# An antibody Fv against an Acidovorax DUF995 protein

The target is a DUF995 domain-containing protein from an unclassified Acidovorax.

Target sequence: MLVPLACAAPPETKLTTAQIRAMLGGHHVTDGRHWGHEYRLDGRMERSENGRTRSGRWSVQNNKLCLLLPEVGKVSPVCFDVGRVKGGELQYRDAGSVVYEGTVIKSPSR

Starting Fv, numbered sequentially along each chain: VH: QVQLKESGPGLVAPSQSLSITCTVSGLSSTKYIDNWVRQPPGKGLEWLGMIFYDGGILYNSTLKSRLSISKDNSKSQIFLKMNSLQTIDDARYYCVREDDDDSPFAYWGQGTLVTVSA VL: QAVVTQESALTTSPGETVTLTCRSSTGAITDNHYVNWVQEKPDHLFTGLIGATSNRVPGVPARFSGSLIGDKAALTITGAQTEDEAIYFCALIGIKDTVFGGGTKLTVL

Predicted structure:
């Protein structure tokens, strides 16, 4: 009689390489409070976090978003799965854990 | 309108260090990216590294142990240092500035020739 | 590490359309490679032509265009001029590195 309620994660559409690139290129992703990433069309990115801005590169490959921020002295990209949840927010996942959650906004013209 | 000029030593003894200064003039943003590139005689181009406006640096991994890139924004100068030069390092060395965020190899200096000779 | 390959030489005539190509040993070239095209003229005069696959650097004549064709990047010169005789390099921009192609010598006769 009772159907067990599945312990399912919130609805999420996993993005492909092409979808990630189309959604992020020329755009910002931000939580509106603590962090923002700008993804430029030449592969350059800027990360703003708690008033600090760092420059780096981004790429999309194998259905993952990879970021490299050389200011920290290591040259190893960190790569995320990217999901879009109901309501339009993106979730960046590292090993299944959400690391960033934010909204895509269009970058101002440069 | 952006102009870049490299200034280097010309002749370097084997095993010594190379230092090159790139001076940039003309209208520019403070958020530019600069690259260093070299061309050995009769050969193609080799990317050496780049520096972001905030001071972050990427190096060609095969040369990283011998390279140092830095800058002085107040003088509009970018610096290249390379250690332990050998004759394989004979080349014309260029600094290269982006145009906006779309074309990182837009504007080139005239290059400075470096010859490694005893 | 990628090997980037270009035609070693091409010949064209004034007024003709010529296409130079650039390919990567690691697979198809896409917009994620942010392809640049650079021109070298005598004596060691380098100028950027194209960035981000297809964006002309300001001041570059409209006869130069960049694109992706199949698995390759392409530089097309529509209506070649005698002053277009030069060596043309492509560059692929990766997350850690940048790799130039070997260059194509274009002769305009």
């Amino acid at each position: 009689m009772l159907v067990p309620l599945a312990c399912a994660a919130p609805p999420e559409t996993k993005l492909t390489t092409a979808q990630i690139r189309a959604m992020l290129g020329g755009h910002h992703v931000t939580d509106g409070r603590h962090w923002g990433h700008e993804y430029r069309l030449d592969g350059r990115m800027e990360r703003s976090e708690n008033g600090r801005t760092r420059s780096g590169r981004w790429s999309v490959q194998n259905n993952k978003l990879c970021l490299l921020l050389p200011e920290v002295g290591k040259v190893s990209p960190v790569c995320f799965d990217v999901g879009r949840v109901k309501g339009g927010e993106l979730q960046y996942r590292d090993a299944g854990s959400v690391v960033y959650e934010g909204t895509v906004i269009k970058s101002p013209s440069r | 309108q952006v102009q870049l000029k490299e200034s280097g030593p010309g002749l370097v003894a084997p095993s010594q260090s190379l230092s090159i200064t790139c001076t940039v003039s003309g209208l520019s943003s403070t958020k530019y990216i600069d690259n260093w590139v070299r061309q050995p005689p009769g050969k193609g181009l080799e990317w050496l590294g780049m520096i972001f406006y905030d001071g972050g640096i990427l190096y060609n991994s095969t040369l990283k142990s011998r390279l140092s890139i830095s800058k002085d924004n107040s003088k509009s100068q970018i610096f290249l240092k390379m250690n332990s030069l050998q004759t394989i390092d004979d080349a014309r060395y260029y600094c290269v500035r982006e145009d906006d965020d779309d074309s990182p190899f837009a504007y080139w200096g005239q290059g400075t020739l470096v010859t490694v000779s005893a | 590490q990628a090997v980037v390959t270009q035609e070693s030489a091409l010949t064209t005539s004034p007024g003709e359309t010529v296409t130079l190509t650039c390919r990567s040993s690691t697979g198809a070239i896409t917009d994620n490679h942010y392809v640049n095209w650079v021109q070298e003229k005598p004596d060691h005069l380098f100028t950027g032509l194209i960035g981000a696959t297809s964006n002309r650097v300001p001041g570059v004549p409209a006869r130069f265009s960049g694109s992706l064709i199949g698995d390759k990047a392409a530089l097309t010169i529509t209506g070649a001029q005698t002053e277009d005789e030069a060596i043309y390099f492509c560059a692929l921009i990766g997350i850690k590195d940048t790799v130039f192609g070997g260059g194509t010598k274009l002769t305009v006769l």

All structures and binding outcomes here are computed predictions, not measurements.

## CDR-H2 and the surrounding loops

The first design changes heavy-chain Leu58 to Trp and light-chain Asp31 to Gln. In short, binding is likely much worse, so the starting Fv stays. Leu58, in CDR-H2, rests against the target's Arg57 and Pro70, and Asp31, in CDR-L1, against its Arg21. Tryptophan may be too bulky, but the variant has no reliable modelled position to inspect.

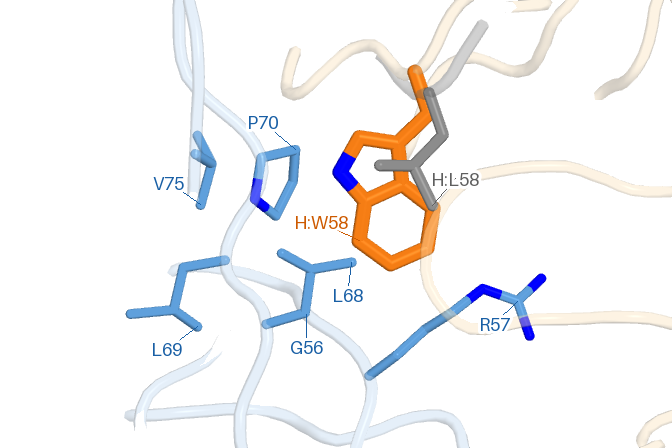
Heavy-chain Leu58 to Trp near target Arg57, Leu68 and Pro70, with the old side chain gray, the new one orange and target residues blue. Only one of the repeated predictions is pictured each time, with dashes for its possible hydrogen bonds; the description keeps to bonds found in a majority of the models.

Changing heavy-chain Tyr53 to Met and Asp100 to Ser is predicted to weaken binding greatly. Tyr53 hydrogen-bonds to the target's Glu46 and Ser55, while Asp100, in CDR-H3, has no lasting contact. The new complex is uncertain, though methionine's lack of a hydrogen-bond donor could matter.

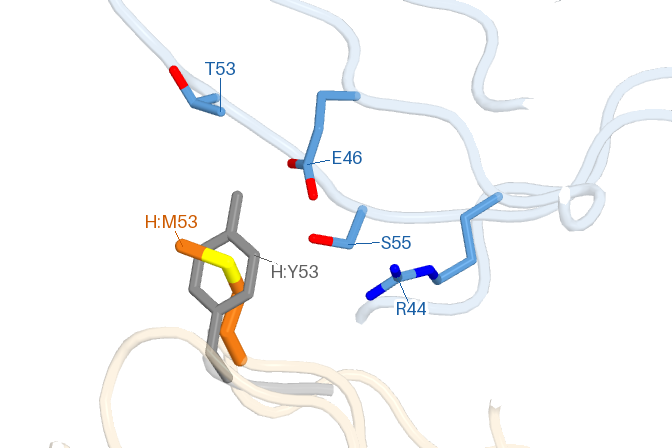
Heavy-chain Tyr53 to Met beside target Arg44, Glu46 and Ser55.

The design with heavy-chain Gly56 to Ile and light-chain Thr98 to Ser is set aside, with far poorer predicted binding. The original residues only graze the target's Pro70 and Arg57, respectively. No dependable complex emerges; perhaps CDR-H2 needs glycine's small size or backbone freedom.

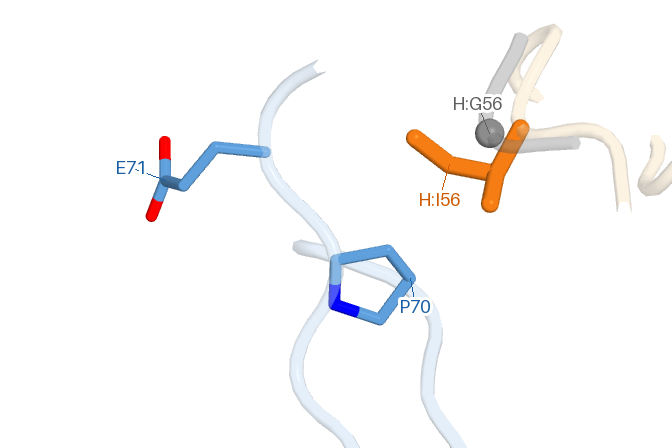
Heavy-chain Gly56 to Ile near target Pro70 and Glu71.

With heavy-chain Phe52 to Asp and Asp101 to Asn, the Fv is predicted to perform far worse than the best design so far. Phe52 covers the target's Ser55, Gly56 and Pro70, and Asp101 forms a salt bridge with its Arg110. Trading a nonpolar ring for a charge could be costly, but the variant cannot be placed reliably.

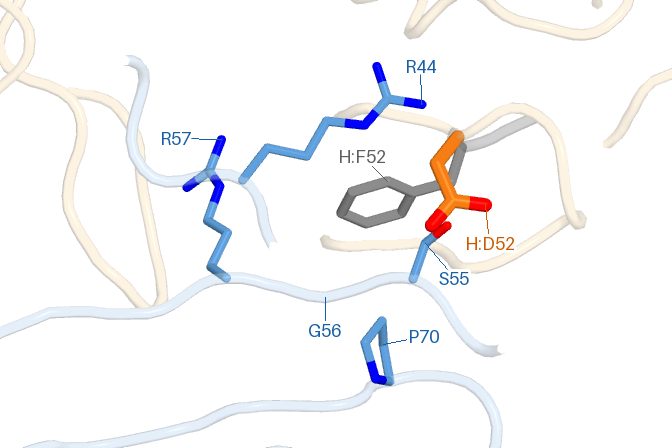
Heavy-chain Phe52 to Asp, laid onto the earlier pose, by target Ser55, Gly56 and Pro70.

For heavy-chain Phe52 to Ile with light-chain Asp31 to Gly, predicted binding moves sharply downward. Isoleucine stays nonpolar but lacks a flat face for the target's strand, and glycine offers its Arg21 no side chain. With the binding mode unresolved, either loss could be responsible.

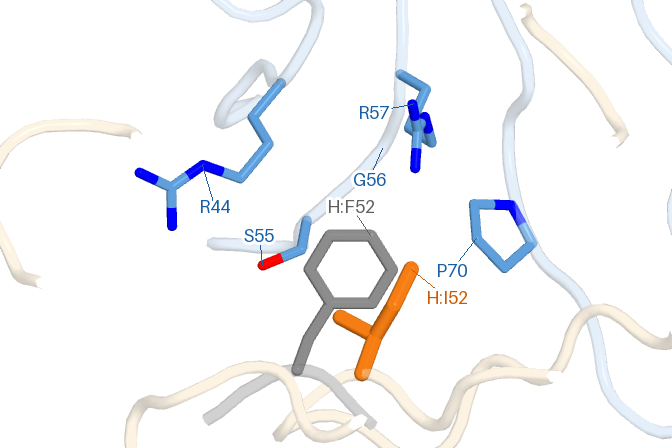
Heavy-chain Phe52 to Ile by target Ser55, Gly56 and Pro70.

## The CDR-H3 and CDR-L3 loops

Next come heavy-chain Asp101 to Asn and light-chain Ile95 to Val, which are predicted to reduce binding. Ile95, in CDR-L3, nestles among the target's Arg57, Trp58, Ser59, Cys66, Leu67, Leu68 and Pro77. The smaller valine may underfill this site, although the complex is uncertain and Asp101's charge is also gone.

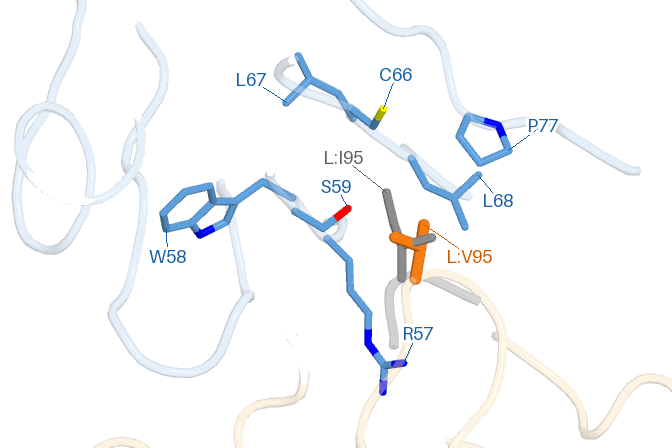
Light-chain Ile95 to Val among target Trp58, Cys66, Leu68 and Pro77.

Heavy-chain Tyr53 to Arg with light-chain Ile95 to Pro likely means worse binding. Arginine replaces a ring lying against the target's Arg44 with a like charge, while proline shortens the light-chain side chain and constrains its loop. Both explanations are tentative without a trustworthy structure.

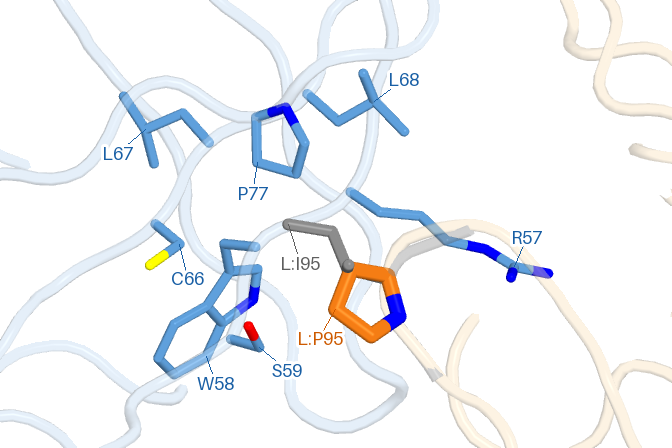
Light-chain Ile95 to Pro, laid onto the earlier pose, among target Trp58, Leu68 and Pro77.

Changing heavy-chain Asp100 to Gln and light-chain Gly94 to Tyr leaves predicted binding about as it is, and neither is kept. Gln100 brushes the target's Arg110. Tyr94 retains glycine's hydrogen bond to the target's Arg57, which needs only the backbone. Heavy-chain Asp101 loses its salt bridge to Arg110, suggesting that this pairing is dispensable.

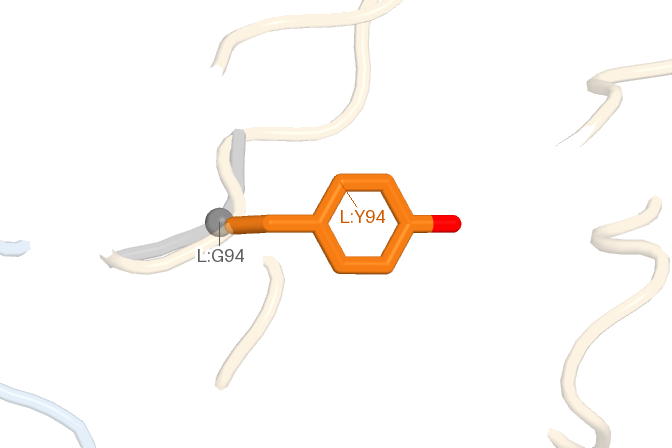
Light-chain Gly94 to Tyr, with no target residue close enough to draw.

## Around the target's Arg44, Glu46 and Ser55

The design with heavy-chain Lys31 to Gly and Tyr53 to His is dropped, as its predicted binding is far weaker. Lys31, in CDR-H1, bonds through its backbone to the target's Arg44, which Tyr53 also touches. Glycine could loosen that loop and histidine offers a smaller ring, but no credible complex separates their effects.

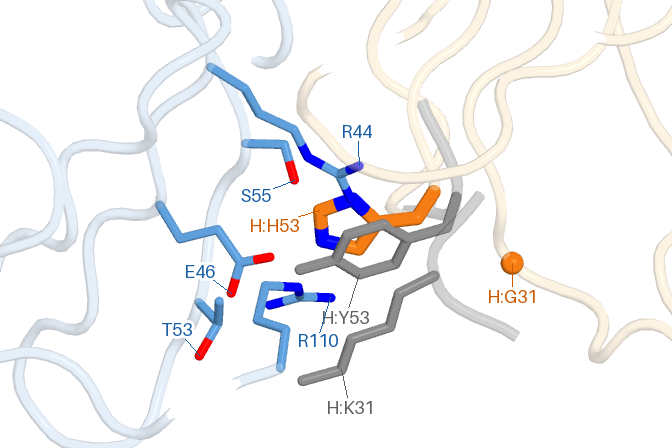
Heavy-chain Lys31 to Gly and Tyr53 to His, laid onto the earlier pose, near target Arg44, Glu46 and Ser55.

Heavy-chain Asp54 to Gly with light-chain Lys96 to Ala falls far below the best design so far in predicted binding. Asp54 hydrogen-bonds to both the backbone and side chain of the target's Ser55, and Lys96 leans on its Pro77. The variant's placement is unclear, but losing these side chains plausibly outweighs any relief of repulsion between Asp54 and the target's Glu71.

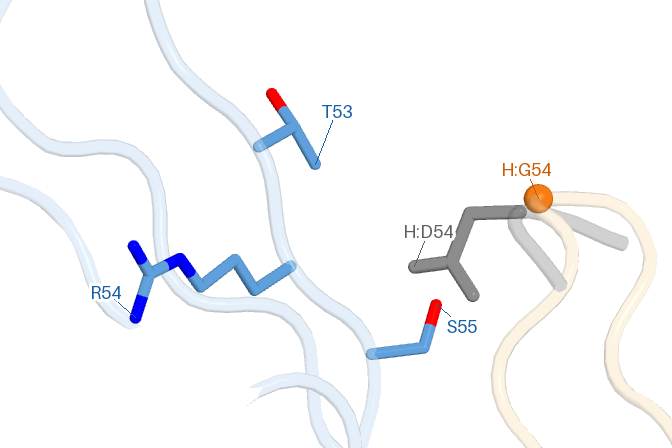
Heavy-chain Asp54 to Gly, laid onto the earlier pose, beside target Thr53, Arg54 and Ser55.

For heavy-chain Tyr53 to His with light-chain Asp31 to Thr, predicted binding moves upward, and both are carried forward. His53 keeps the hydrogen bond to the target's Ser55 but gives up Arg44 and Glu46. Thr31 bonds through its backbone to the target's Arg21. Heavy-chain Glu98 loses both its salt bridge with target Arg44 and an unfavorable approach to Asp42. Neither substitution can claim the gain alone, but histidine's success here casts suspicion on Gly31 in the earlier pairing.

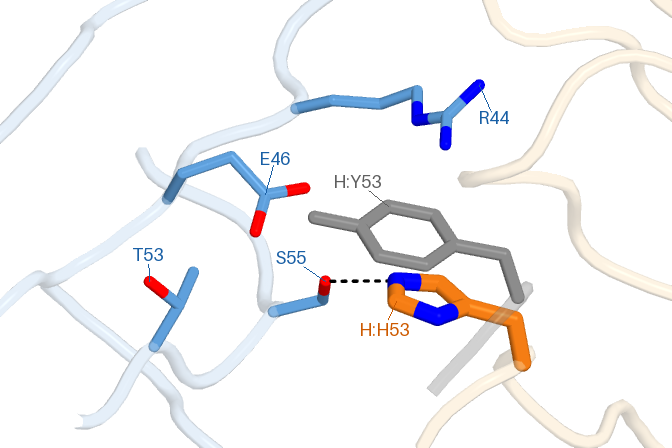
Heavy-chain Tyr53 to His beside target Arg44, Glu46 and Ser55.

On this new background, heavy-chain Lys31 to Glu and light-chain Thr31 to Tyr are predicted to reduce binding severely. Lys31 now lies against the target's Glu46, so glutamate brings like charges together, although the backbone bond to Arg44 survives. Tyr31 loses threonine's bond to the target's Arg21. Both changes may contribute.

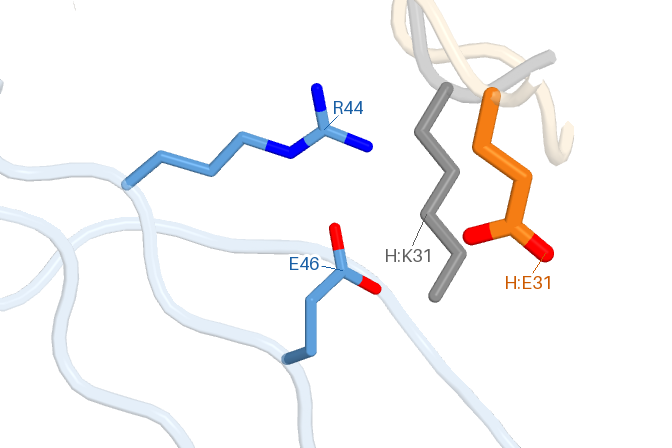
Heavy-chain Lys31 to Glu near target Arg44 and Glu46.

## CDR-L1 and the loops flanking target Arg57

Light-chain Tyr34 to Gly with Val35 to Ala likely gives better binding, and this becomes the best design so far. Tyr34 lies across the target's Leu41, Asp42 and Gly43, whereas glycine merely skims Asp42. Position 35 makes no lasting contact in either form. Heavy-chain Asp54, Leu58 and Glu98 regain contacts with the target's Ser55, Arg57 and Arg44, respectively, so removing bulk may let the Fv settle differently.

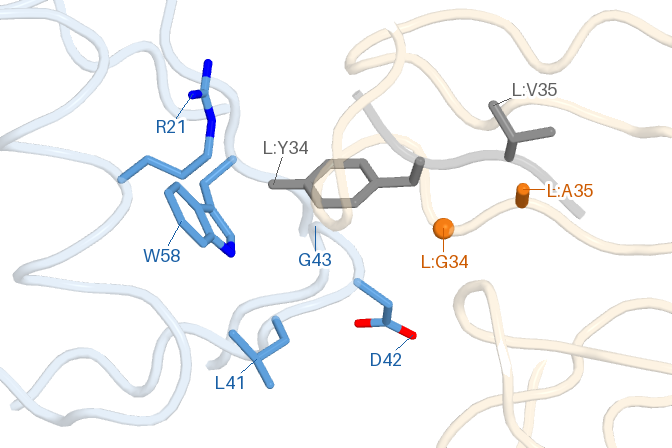
Light-chain Tyr34 to Gly and Val35 to Ala near target Leu41, Asp42 and Gly43.

Changing heavy-chain Gly56 to Gln and light-chain Ile95 to Phe is expected to weaken binding greatly. Glutamine adds bulk beside the target's Pro70, and phenylalanine may overfill the site by its Trp58 and Leu68. The modelled complex is too uncertain to confirm either idea.

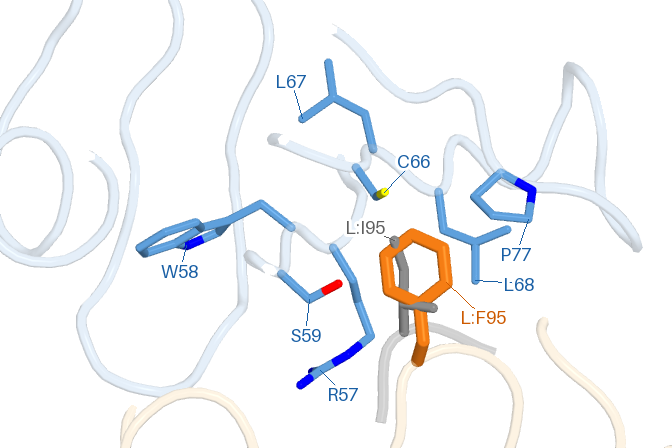
Light-chain Ile95 to Phe among target Trp58, Cys66, Leu68 and Pro77.

## The heavy-chain loops facing target Arg40 to Glu46, and their partners

The design with heavy-chain Ile57 to Leu and Asp102 to Gly is not kept, as it is predicted to bind less well. Position 57 just reaches the target's Pro70 either way. Gly102 loses a faint contact with the target's Arg44, and neighboring Asp101 loses its backbone bond to that arginine. A more flexible CDR-H3 is one possible cause.

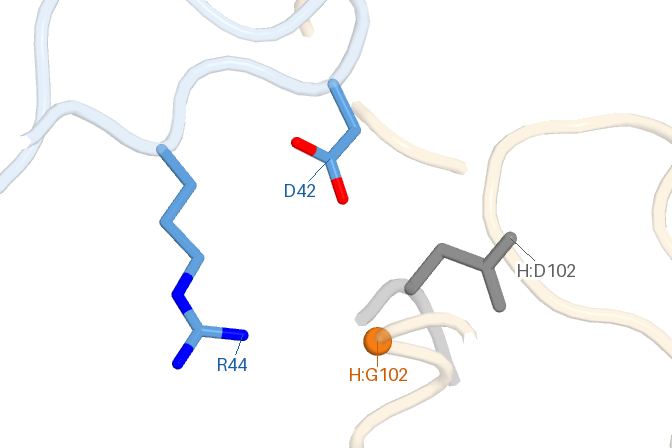
Heavy-chain Asp102 to Gly near target Asp42 and Arg44.

Heavy-chain Ile33 to Asp with light-chain Asp97 to Trp is predicted to perform on a par with the best design so far, which stays. Asp33 gives up isoleucine's contact with the target's Arg44, and heavy-chain Lys31 loses a salt bridge with its Glu46. Trp97 adds a backbone bond to the target's Arg57, perhaps offsetting these losses.

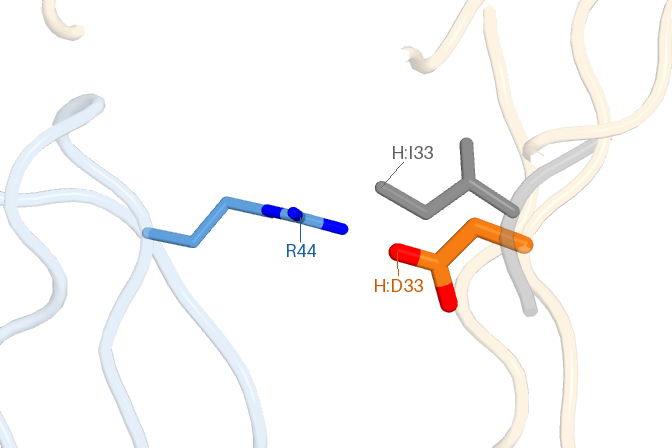
Heavy-chain Ile33 to Asp beside target Arg44.

Heavy-chain Asp101 to Lys with Asp102 to Gln moves predicted binding in neither direction and is not adopted. Asp101, by now paired with the target's Arg40, gives way to a lysine with no lasting contact. Gln102 hydrogen-bonds to Arg40 instead, and the light chain adds bonds to the target's Leu41 and Arg57. This edge seems able to exchange partners.

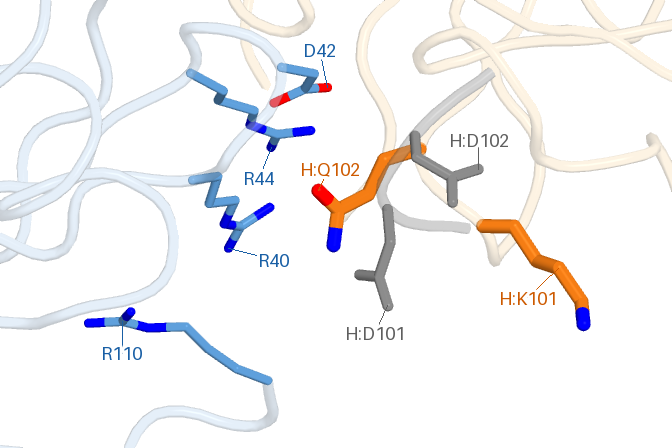
Heavy-chain Asp101 to Lys and Asp102 to Gln near target Arg40, Arg44 and Arg110.

Heavy-chain Lys31 to Met with light-chain Lys96 to Arg is predicted to reduce binding steeply. Methionine cannot form lysine's salt bridge with the target's Glu46, and arginine's broader tip may fit poorly against its Leu68 and Pro77. No convincing complex forms, and other designs lose that bridge harmlessly, so the cause remains open.

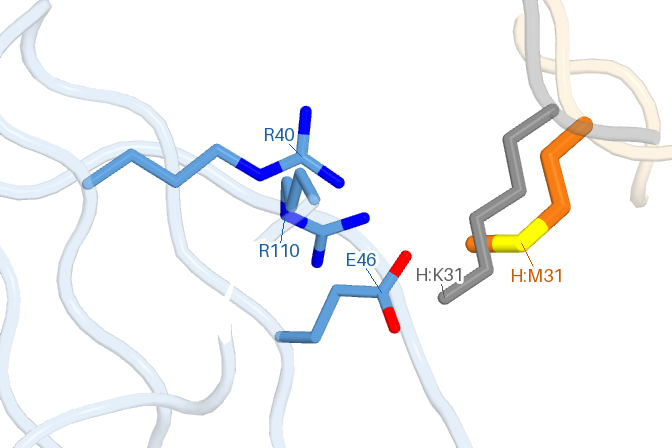
Heavy-chain Lys31 to Met, laid onto the earlier pose, near target Arg40, Glu46 and Arg110.

## The interface as a whole

The best design overall carries heavy-chain Tyr53 to His and light-chain Asp31 to Thr, Tyr34 to Gly and Val35 to Ala. Its predicted binding is far better than the starting Fv's, with moderate confidence in the interface.

Final sequence: VH: QVQLKESGPGLVAPSQSLSITCTVSGLSSTKYIDNWVRQPPGKGLEWLGMIFHDGGILYNSTLKSRLSISKDNSKSQIFLKMNSLQTIDDARYYCVREDDDDSPFAYWGQGTLVTVSA VL: QAVVTQESALTTSPGETVTLTCRSSTGAITTNHGANWVQEKPDHLFTGLIGATSNRVPGVPARFSGSLIGDKAALTITGAQTEDEAIYFCALIGIKDTVFGGGTKLTVL

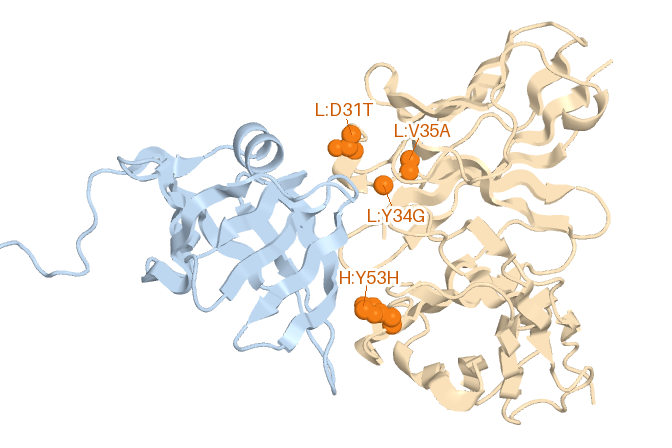
The final complex, with the target pale blue, the Fv pale orange and side chains that differ from the start as orange spheres.

The predictions favor a medium-sized, branched nonpolar residue at light-chain Ile95, filling the target's site around Trp58, Leu68 and Pro77, with light-chain Lys96 alongside. On the heavy chain, they favor Phe52's ring and Leu58 against the target's Pro70, and Asp54 hydrogen-bonded to its Ser55. Heavy-chain Lys31 and Glu98 complement the charges of the target's Glu46 and Arg44. The improvements come with smaller residues at heavy-chain 53 and light-chain 34 and 35, and neutral threonine at light-chain 31.

The predictions disfavor replacing heavy-chain Lys31, especially with an acid, enlarging heavy-chain Gly56, and reshaping heavy-chain Phe52 or light-chain Ile95. Heavy-chain 100 and 101 and light-chain 94 and 97 appear more tolerant. Because every design changes two residues, these preferences remain inferences about individual positions.